Antibody Fv variants against bacterial ribosomal protein uL29

An arginine touched by both antibody chains marks this helical site on uL29, a protein of the bacterial large ribosomal subunit. All structures and binding changes here come from computer prediction rather than laboratory measurement.

Target: MAKSTTHELSDSELLDGLSRHKQELLDLRFKHATGSLENTSKIASHKREVARILTELRVREIAAAEAASKETTS

Starting design: VH: QVQLVQSGAEVKKPGASVKVSCKAFGYTFTSSFMHWVRQAPGQGLEWVGWILPSSGYTNYAQKFQGRVTMTRDTSISTAYMELSRLRSDDTAVYYCARENDDYLLIDIWGQGTMVTVSS VL: DIQMTQSPSSVSASVGDRVTIACRASESIYDDLNWYQQRPGKAPQLLIYAASILHSGVPSRFSGSGSGTDFTLTINSLQPEDFATYYCQQDDGASSTFGGGTKLEIK

Binder residues are labelled heavy or light and numbered sequentially along each chain, not by an antibody scheme. Residues without a chain label belong to the target, including that arginine, Arg29. Each step is compared with the parent sequence, the best design up to that point, and its substitutions are carried forward only where stated.

Step 1. Light Asp91 grazes Lys47, while light Asp92 brushes Thr40, Ile43 and Lys47. What do light Asp91→Thr and light Asp92→Arg do? Result: Predicted affinity is far lower, and no reliable pose emerges. Removing two acids and adding a base beside a target lysine plausibly causes repulsion, though neither substitution is tested alone.

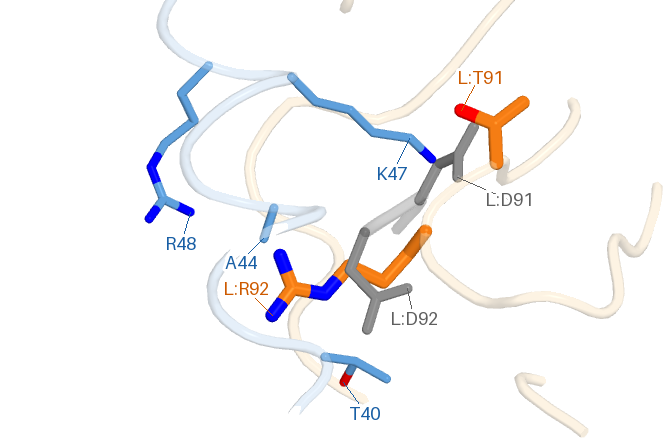
Light Asp91→Thr and light Asp92→Arg are shown near Thr40, Ala44, Lys47 and Arg48, with old side chains gray, new ones orange and target residues blue. Only one of the repeated predictions is pictured each time, with dashes for its possible hydrogen bonds; the discussion ignores those that don't recur across predictions.

Step 2. Heavy Glu99 forms a salt bridge with Arg29, and light Asp31 just reaches Arg48. How do heavy Glu99→Met and light Asp31→Tyr fare? Result: The variant falls far behind in the prediction and cannot be placed with confidence. Each substitution removes a negative charge near an arginine, so either could be responsible.

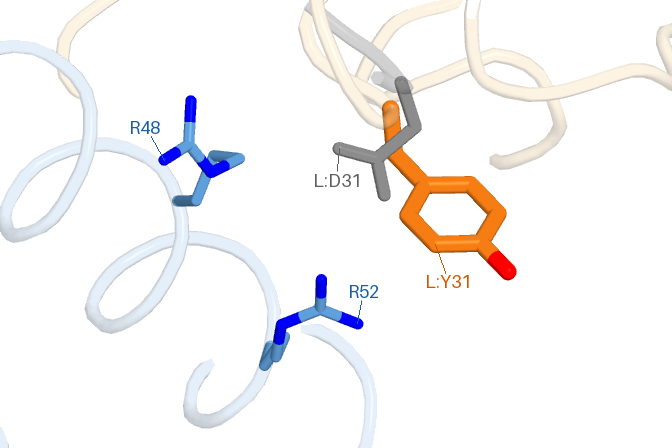
Light Asp31→Tyr is laid onto the parent's pose beside Arg48 and Arg52.

Step 3. Light Asp31 and light Asp32 skim Arg48 and Ala44 respectively, and light Ala94 rests against His32. What follows from light Asp31→Gln, light Asp32→Tyr and light Ala94→Tyr? Result: This design is predicted to bind much more weakly. Its pose is uncertain, so crowding by the two rings and loss of negative charge are only possible explanations.

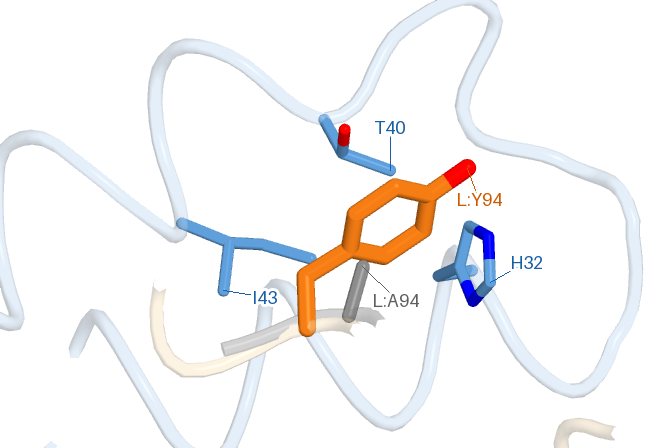
Light Ala94→Tyr is overlaid on the parent's pose near His32, Thr40 and Ile43.

Step 4. Heavy Phe33 lies against Leu26 and Arg29. What is the effect of heavy Phe33→Arg? Result: It underperforms severely in silico, with no dependable pose. The likely cause is that a positive charge replaces a nonpolar ring next to a leucine and another arginine.

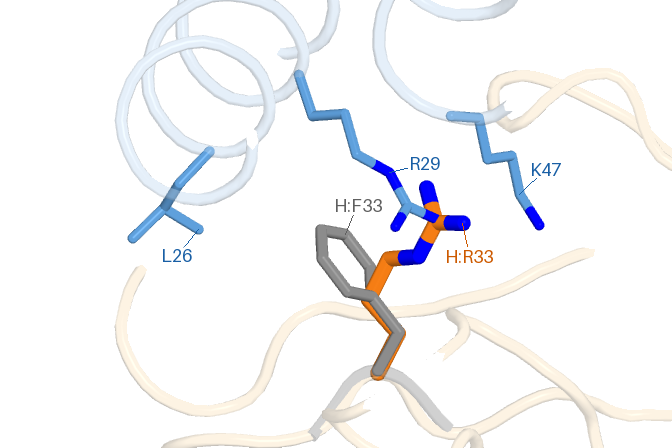
Heavy Phe33→Arg is laid onto the parent's pose with Leu26, Arg29 and Lys47.

Step 5. Light Asp32 makes only glancing contact with Ala44. What does light Asp32→Leu change? Result: The variant is predicted to bind more tightly and becomes the parent sequence. The leucine settles against Ala44 and Lys47, where a methyl group and the lysine's hydrocarbon stem probably suit it better than they suit a carboxylate.

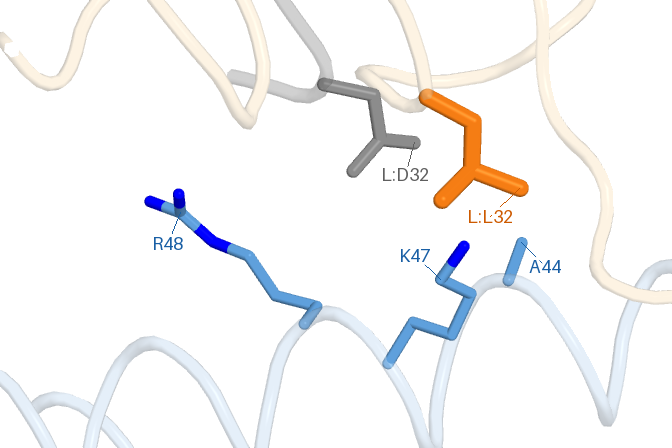
Light Asp32→Leu appears with Ala44, Lys47 and Arg48.

Step 6. Heavy Tyr103 leans on Leu54, light Asp91 now forms a salt bridge with Lys47, and light Gly93 has a backbone hydrogen bond to Arg29. What about heavy Tyr103→Ile, light Asp91→Glu and light Gly93→Asp? Result: Predicted affinity is lower. Heavy Ile103 keeps the Leu54 contact, but light Glu91 has a backbone hydrogen bond to Lys47 in place of the bridge, and light Asp93 only brushes Ile43 and Lys47. The lost links to Lys47 and Arg29 may outweigh contacts gained at Thr34 and Lys22.

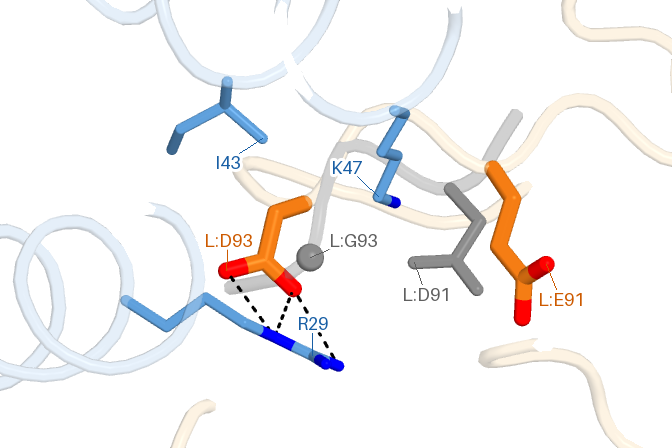
Light Gly93→Asp and light Asp91→Glu are shown with Arg29, Ile43 and Lys47.

Step 7. With light Asp91 paired to Lys47, how does light Asp91→Asn do alone? Result: It is expected to reduce affinity sharply, and no trustworthy pose is found. Asparagine is nearly the same shape but neutral, which suggests that the charge matters.

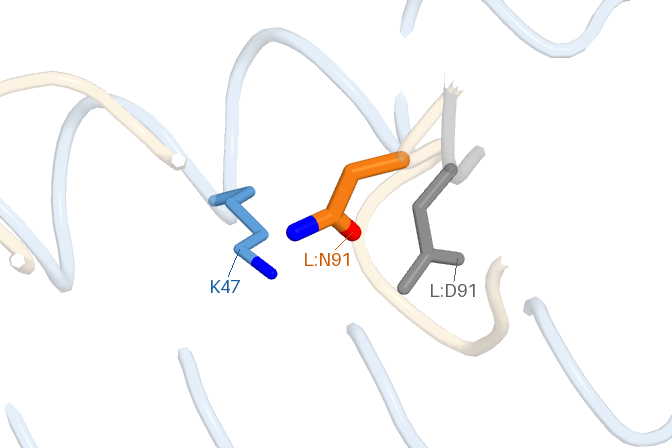
Light Asp91→Asn is drawn beside Lys47.

Step 8. Heavy Tyr103 contacts Leu54, framework residue light Tyr49 grazes Ala51, and light Gly93 bonds to Arg29 through the backbone. What comes of heavy Tyr103→Val, light Tyr49→Phe and light Gly93→Glu? Result: The combination comes out behind in the prediction. Heavy Val103 still meets Leu54, light Phe49 has no consistent contact, and light Glu93 merely skims Lys47. The Arg29 bond disappears, as does a salt bridge from heavy Asp102 to Lys22, and either loss could contribute.

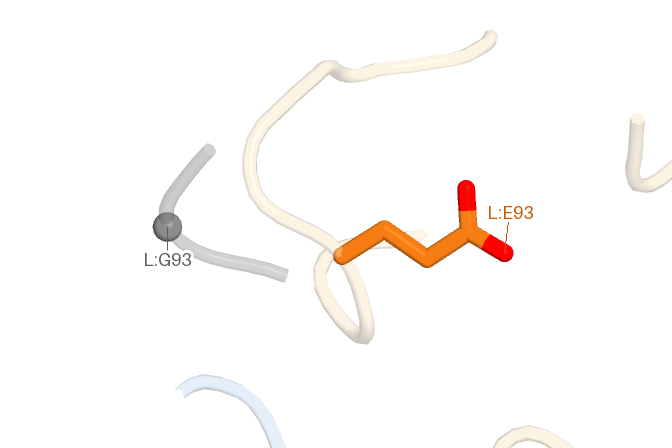
Light Gly93→Glu is shown with the old binder laid onto the new pose and no target residue near enough to draw.

Step 9. What happens to the design when light Asp91→Ser replaces the salt bridge partner of Lys47? Result: The variant is predicted to bind more weakly. Serine scarcely reaches the lysine, again pointing to the value of the charge pair. The contacts do not explain why it costs less than asparagine.

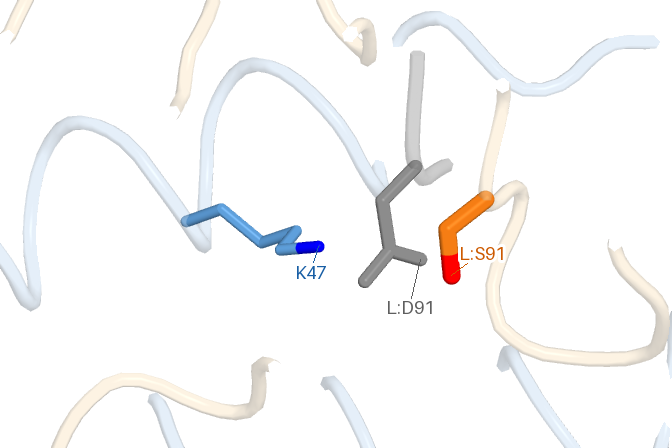
Light Asp91→Ser appears next to Lys47.

Step 10. Heavy Phe33 covers Leu26 and Arg29, heavy Tyr57 rests on Phe30, and light Asp91 pairs with Lys47. How do heavy Phe33→Asp, heavy Tyr57→Thr and light Asp91→Gln fare? Result: They underperform in silico. The binder adopts a different pose, with heavy Asp33 forming salt bridges to Arg29 and Lys47, heavy Thr57 grazing Ala33 and light Gln91 grazing Ala51. The new bridges apparently cannot repay the lost aromatic packing and original charge pair.

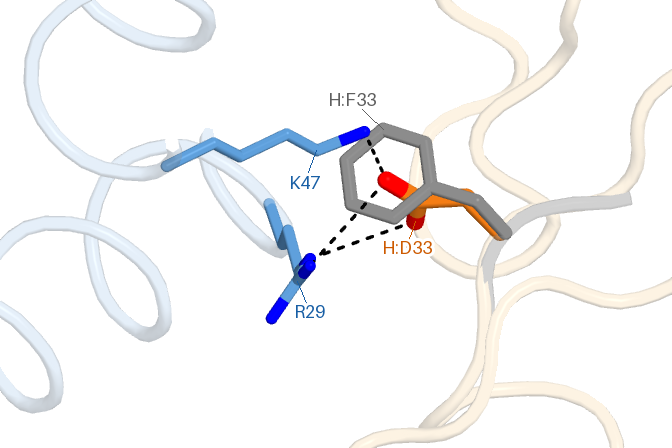
Heavy Phe33→Asp is shown with Arg29 and Lys47, the old binder laid onto the new pose.

Step 11. Heavy Leu52 sits against Phe30, which heavy Ser55 only just touches. What do heavy Leu52→Tyr and heavy Ser55→Asn do in CDR-H2? Result: Predicted affinity is higher, and both join the parent sequence. Heavy Tyr52 spans Leu26 and Phe30, heavy Asn55 presses on Phe30, and heavy Tyr57 adds Ala33 and Thr34. Fuller coverage of this largely nonpolar patch probably outweighs losing the Lys22 salt bridge and a His32 contact.

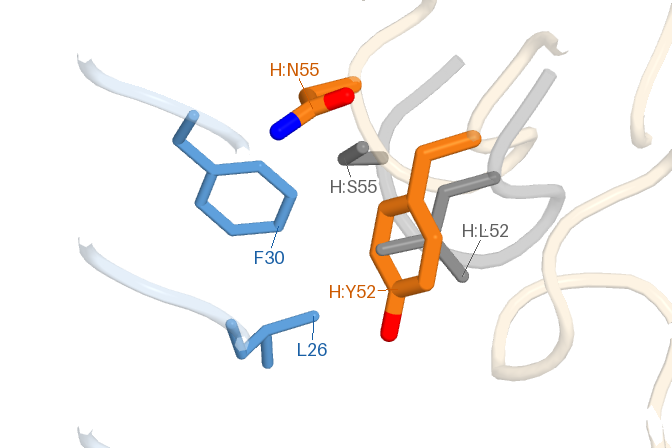
Heavy Leu52→Tyr and heavy Ser55→Asn are drawn with Leu26 and Phe30.

Step 12. Heavy Tyr57 covers Phe30, Ala33 and Thr34, heavy Tyr103 meets Leu54, and light Gly93 bonds to Arg29. What follows from heavy Tyr57→Trp, heavy Tyr103→Phe and light Gly93→Ser? Result: The set is expected to reduce affinity. Heavy Phe103 retains Leu54, but heavy Trp57 loses Ala33, and the backbone bond at light Ser93 switches to Lys47. Light Ala94 also leaves Thr40 and Ile43 for His32, so a rearranged CDR-L3 may be part of the cost.

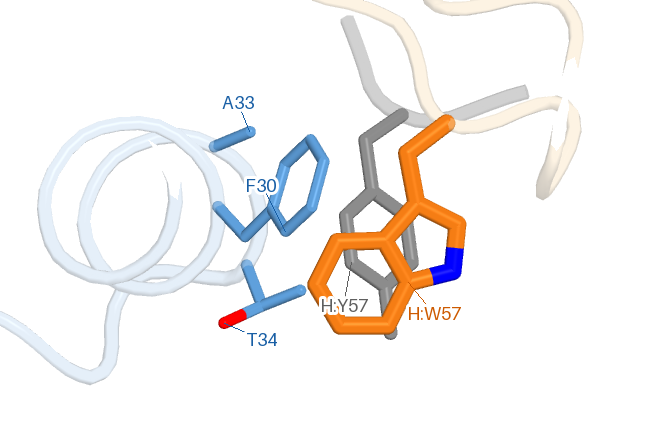
Heavy Tyr57→Trp is shown with Phe30, Ala33 and Thr34.

Step 13. The same two tyrosines face the Phe30 patch and Leu54. What about heavy Tyr57→Phe and heavy Tyr103→Leu? Result: Predicted affinity is about level, and the parent sequence stays. Both replacements keep their predecessors' contacts, suggesting that the hydroxyl at heavy 57 and the ring at heavy 103 add little.

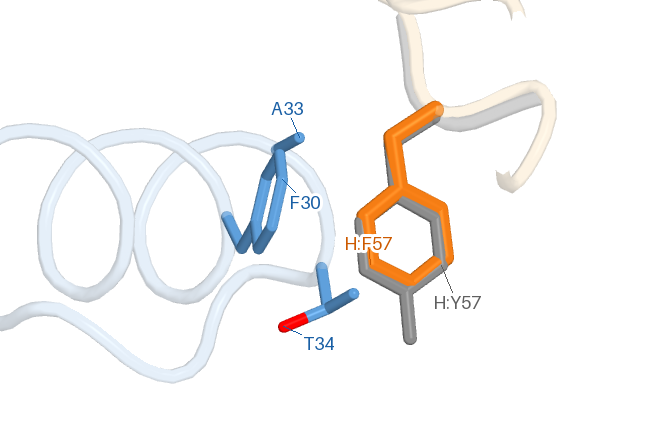
Heavy Tyr57→Phe appears beside Phe30, Ala33 and Thr34.

Step 14. Heavy Phe33 lies on Leu26 and Arg29, and light Tyr30 on Arg48. How do heavy Phe33→Ile and light Tyr30→Thr compare? Result: The pair comes out behind in the prediction. Both arginine contacts remain, but heavy Ile33 misses Leu26 and heavy Trp50 loses Ala33. The smaller, branched side chains probably fill the interface less well than the rings.

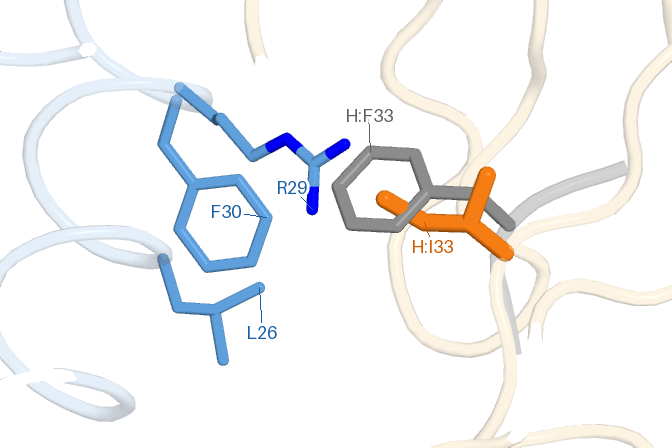
Heavy Phe33→Ile is drawn with Leu26, Arg29 and Phe30.

Step 15. In CDR-H3, heavy Tyr103 contacts Leu54, heavy Leu104 meets Val50 and makes a backbone hydrogen bond to Lys47, and heavy Leu105 has no lasting target contact. What do heavy Tyr103→Leu, heavy Leu104→Ile and heavy Leu105→Thr do? Result: The variant outperforms the parent sequence in silico, and all three are kept. Heavy Ile104 retains the backbone bond and nestles among Lys22, Leu25 and Lys47. Heavy Leu103 only grazes Leu54, and heavy Thr105 still lacks a steady partner. Heavy Asp102 regains its Lys22 bridge, while light Ile53 gains Leu54 and Arg58. The loop may fit better as a whole, with no single substitution shown to be responsible.

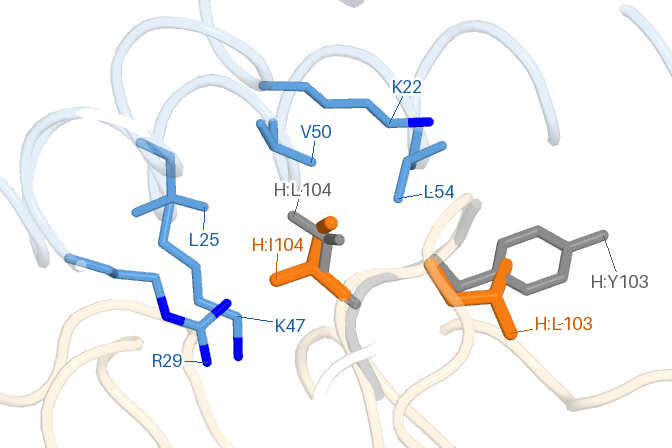
Heavy Leu104→Ile and heavy Tyr103→Leu are shown among Lys22, Leu25, Arg29, Lys47, Val50 and Leu54.

Step 16. Heavy Glu99 pairs with Arg29, light Leu32 rests on Ala44 and Lys47, and light Ile53 covers Leu54, Thr55 and Arg58. What comes of heavy Glu99→Asp, light Leu32→Tyr and light Ile53→Ala? Result: The design is predicted to bind far more weakly. The pose shifts, although heavy Asp99 keeps the salt bridge. Light Tyr32 hydrogen-bonds to the backbone of Thr40 and Ala44 and lies against Ile43 and Ala44, while light Ala53 loses contact and heavy Tyr57 leaves Ala33 and Thr34. The changed side-chain lengths may disturb more packing than the new bonds make up for.

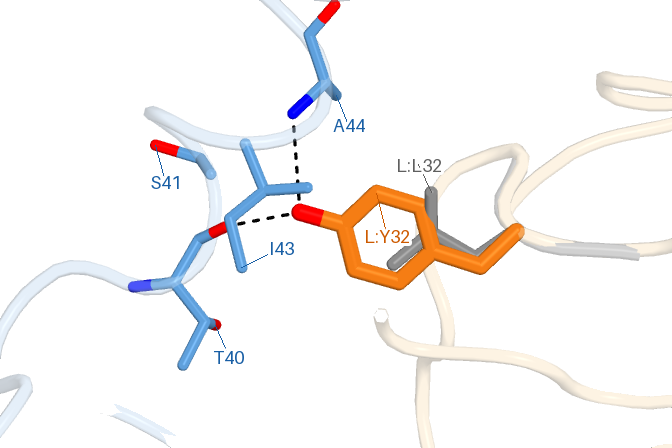
Light Leu32→Tyr appears with Thr40, Ser41, Ile43 and Ala44, the old binder laid onto the new pose.

Step 17. Heavy Phe33 contacts Leu26 and Arg29, and heavy Tyr52 contacts Leu26 and Phe30. How do heavy Phe33→Val and heavy Tyr52→Phe fare? Result: Predicted affinity is much lower. Heavy Phe52 preserves both contacts, whereas heavy Val33 loses Leu26 and hardly reaches Arg29. That makes the valine the likelier cause, though it is not tested alone.

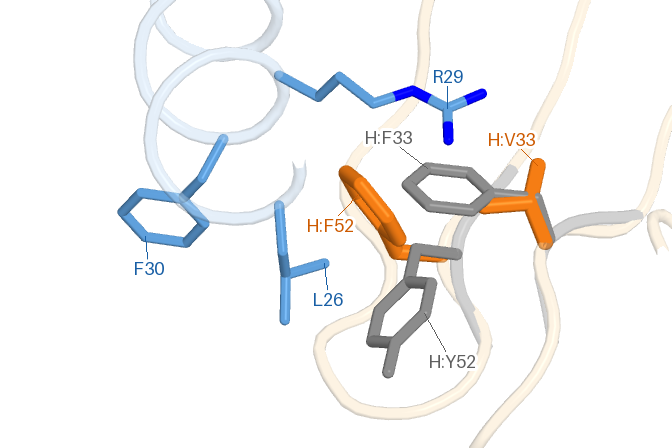
Heavy Tyr52→Phe and heavy Phe33→Val are drawn with Leu26, Arg29 and Phe30.

The best design overall comes from step 15 and is predicted to bind far more tightly than the start, with a confidently modelled interface. It carries light Asp32→Leu and the heavy substitutions Leu52→Tyr, Ser55→Asn, Tyr103→Leu, Leu104→Ile and Leu105→Thr.

Final design: VH: QVQLVQSGAEVKKPGASVKVSCKAFGYTFTSSFMHWVRQAPGQGLEWVGWIYPSNGYTNYAQKFQGRVTMTRDTSISTAYMELSRLRSDDTAVYYCARENDDLITIDIWGQGTMVTVSS VL: DIQMTQSPSSVSASVGDRVTIACRASESIYDLLNWYQQRPGKAPQLLIYAASILHSGVPSRFSGSGSGTDFTLTINSLQPEDFATYYCQQDDGASSTFGGGTKLEIK

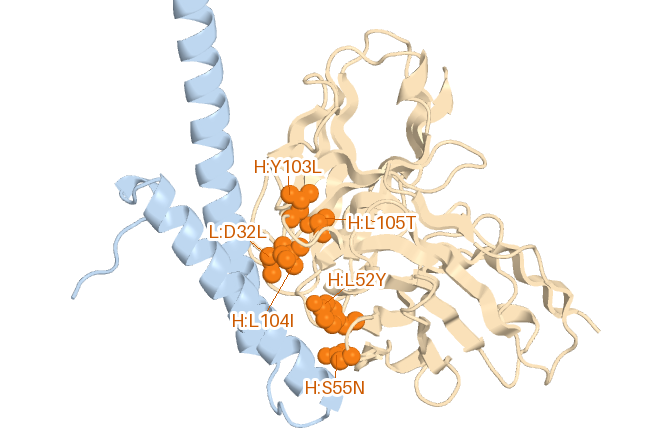
The whole final complex shows the target in pale blue, the binder in pale orange and side chains that differ from the start as orange spheres.

What does this target want from a binder? The predictions favor well-placed acids opposite its basic residues: heavy Glu99 at Arg29, heavy Asp102 at Lys22 and light Asp91 at Lys47, the last supported by single substitutions. Around Leu26, Arg29 and Phe30 they favor aromatic rings at heavy 33, 50, 52 and 57. Branched nonpolar side chains suit light 32 against Ala44 and Lys47, heavy 104 against Leu25 and the flanking lysines, and light 53 against Leu54. Heavy 103 appears more tolerant, accepting tyrosine or leucine.

The predictions argue against neutralizing light Asp91 and against making heavy Phe33 smaller or charged. Replacing light Gly93, whose backbone bond holds Arg29, and putting tyrosine at light 32 also look unfavorable, although both are tried only alongside other substitutions.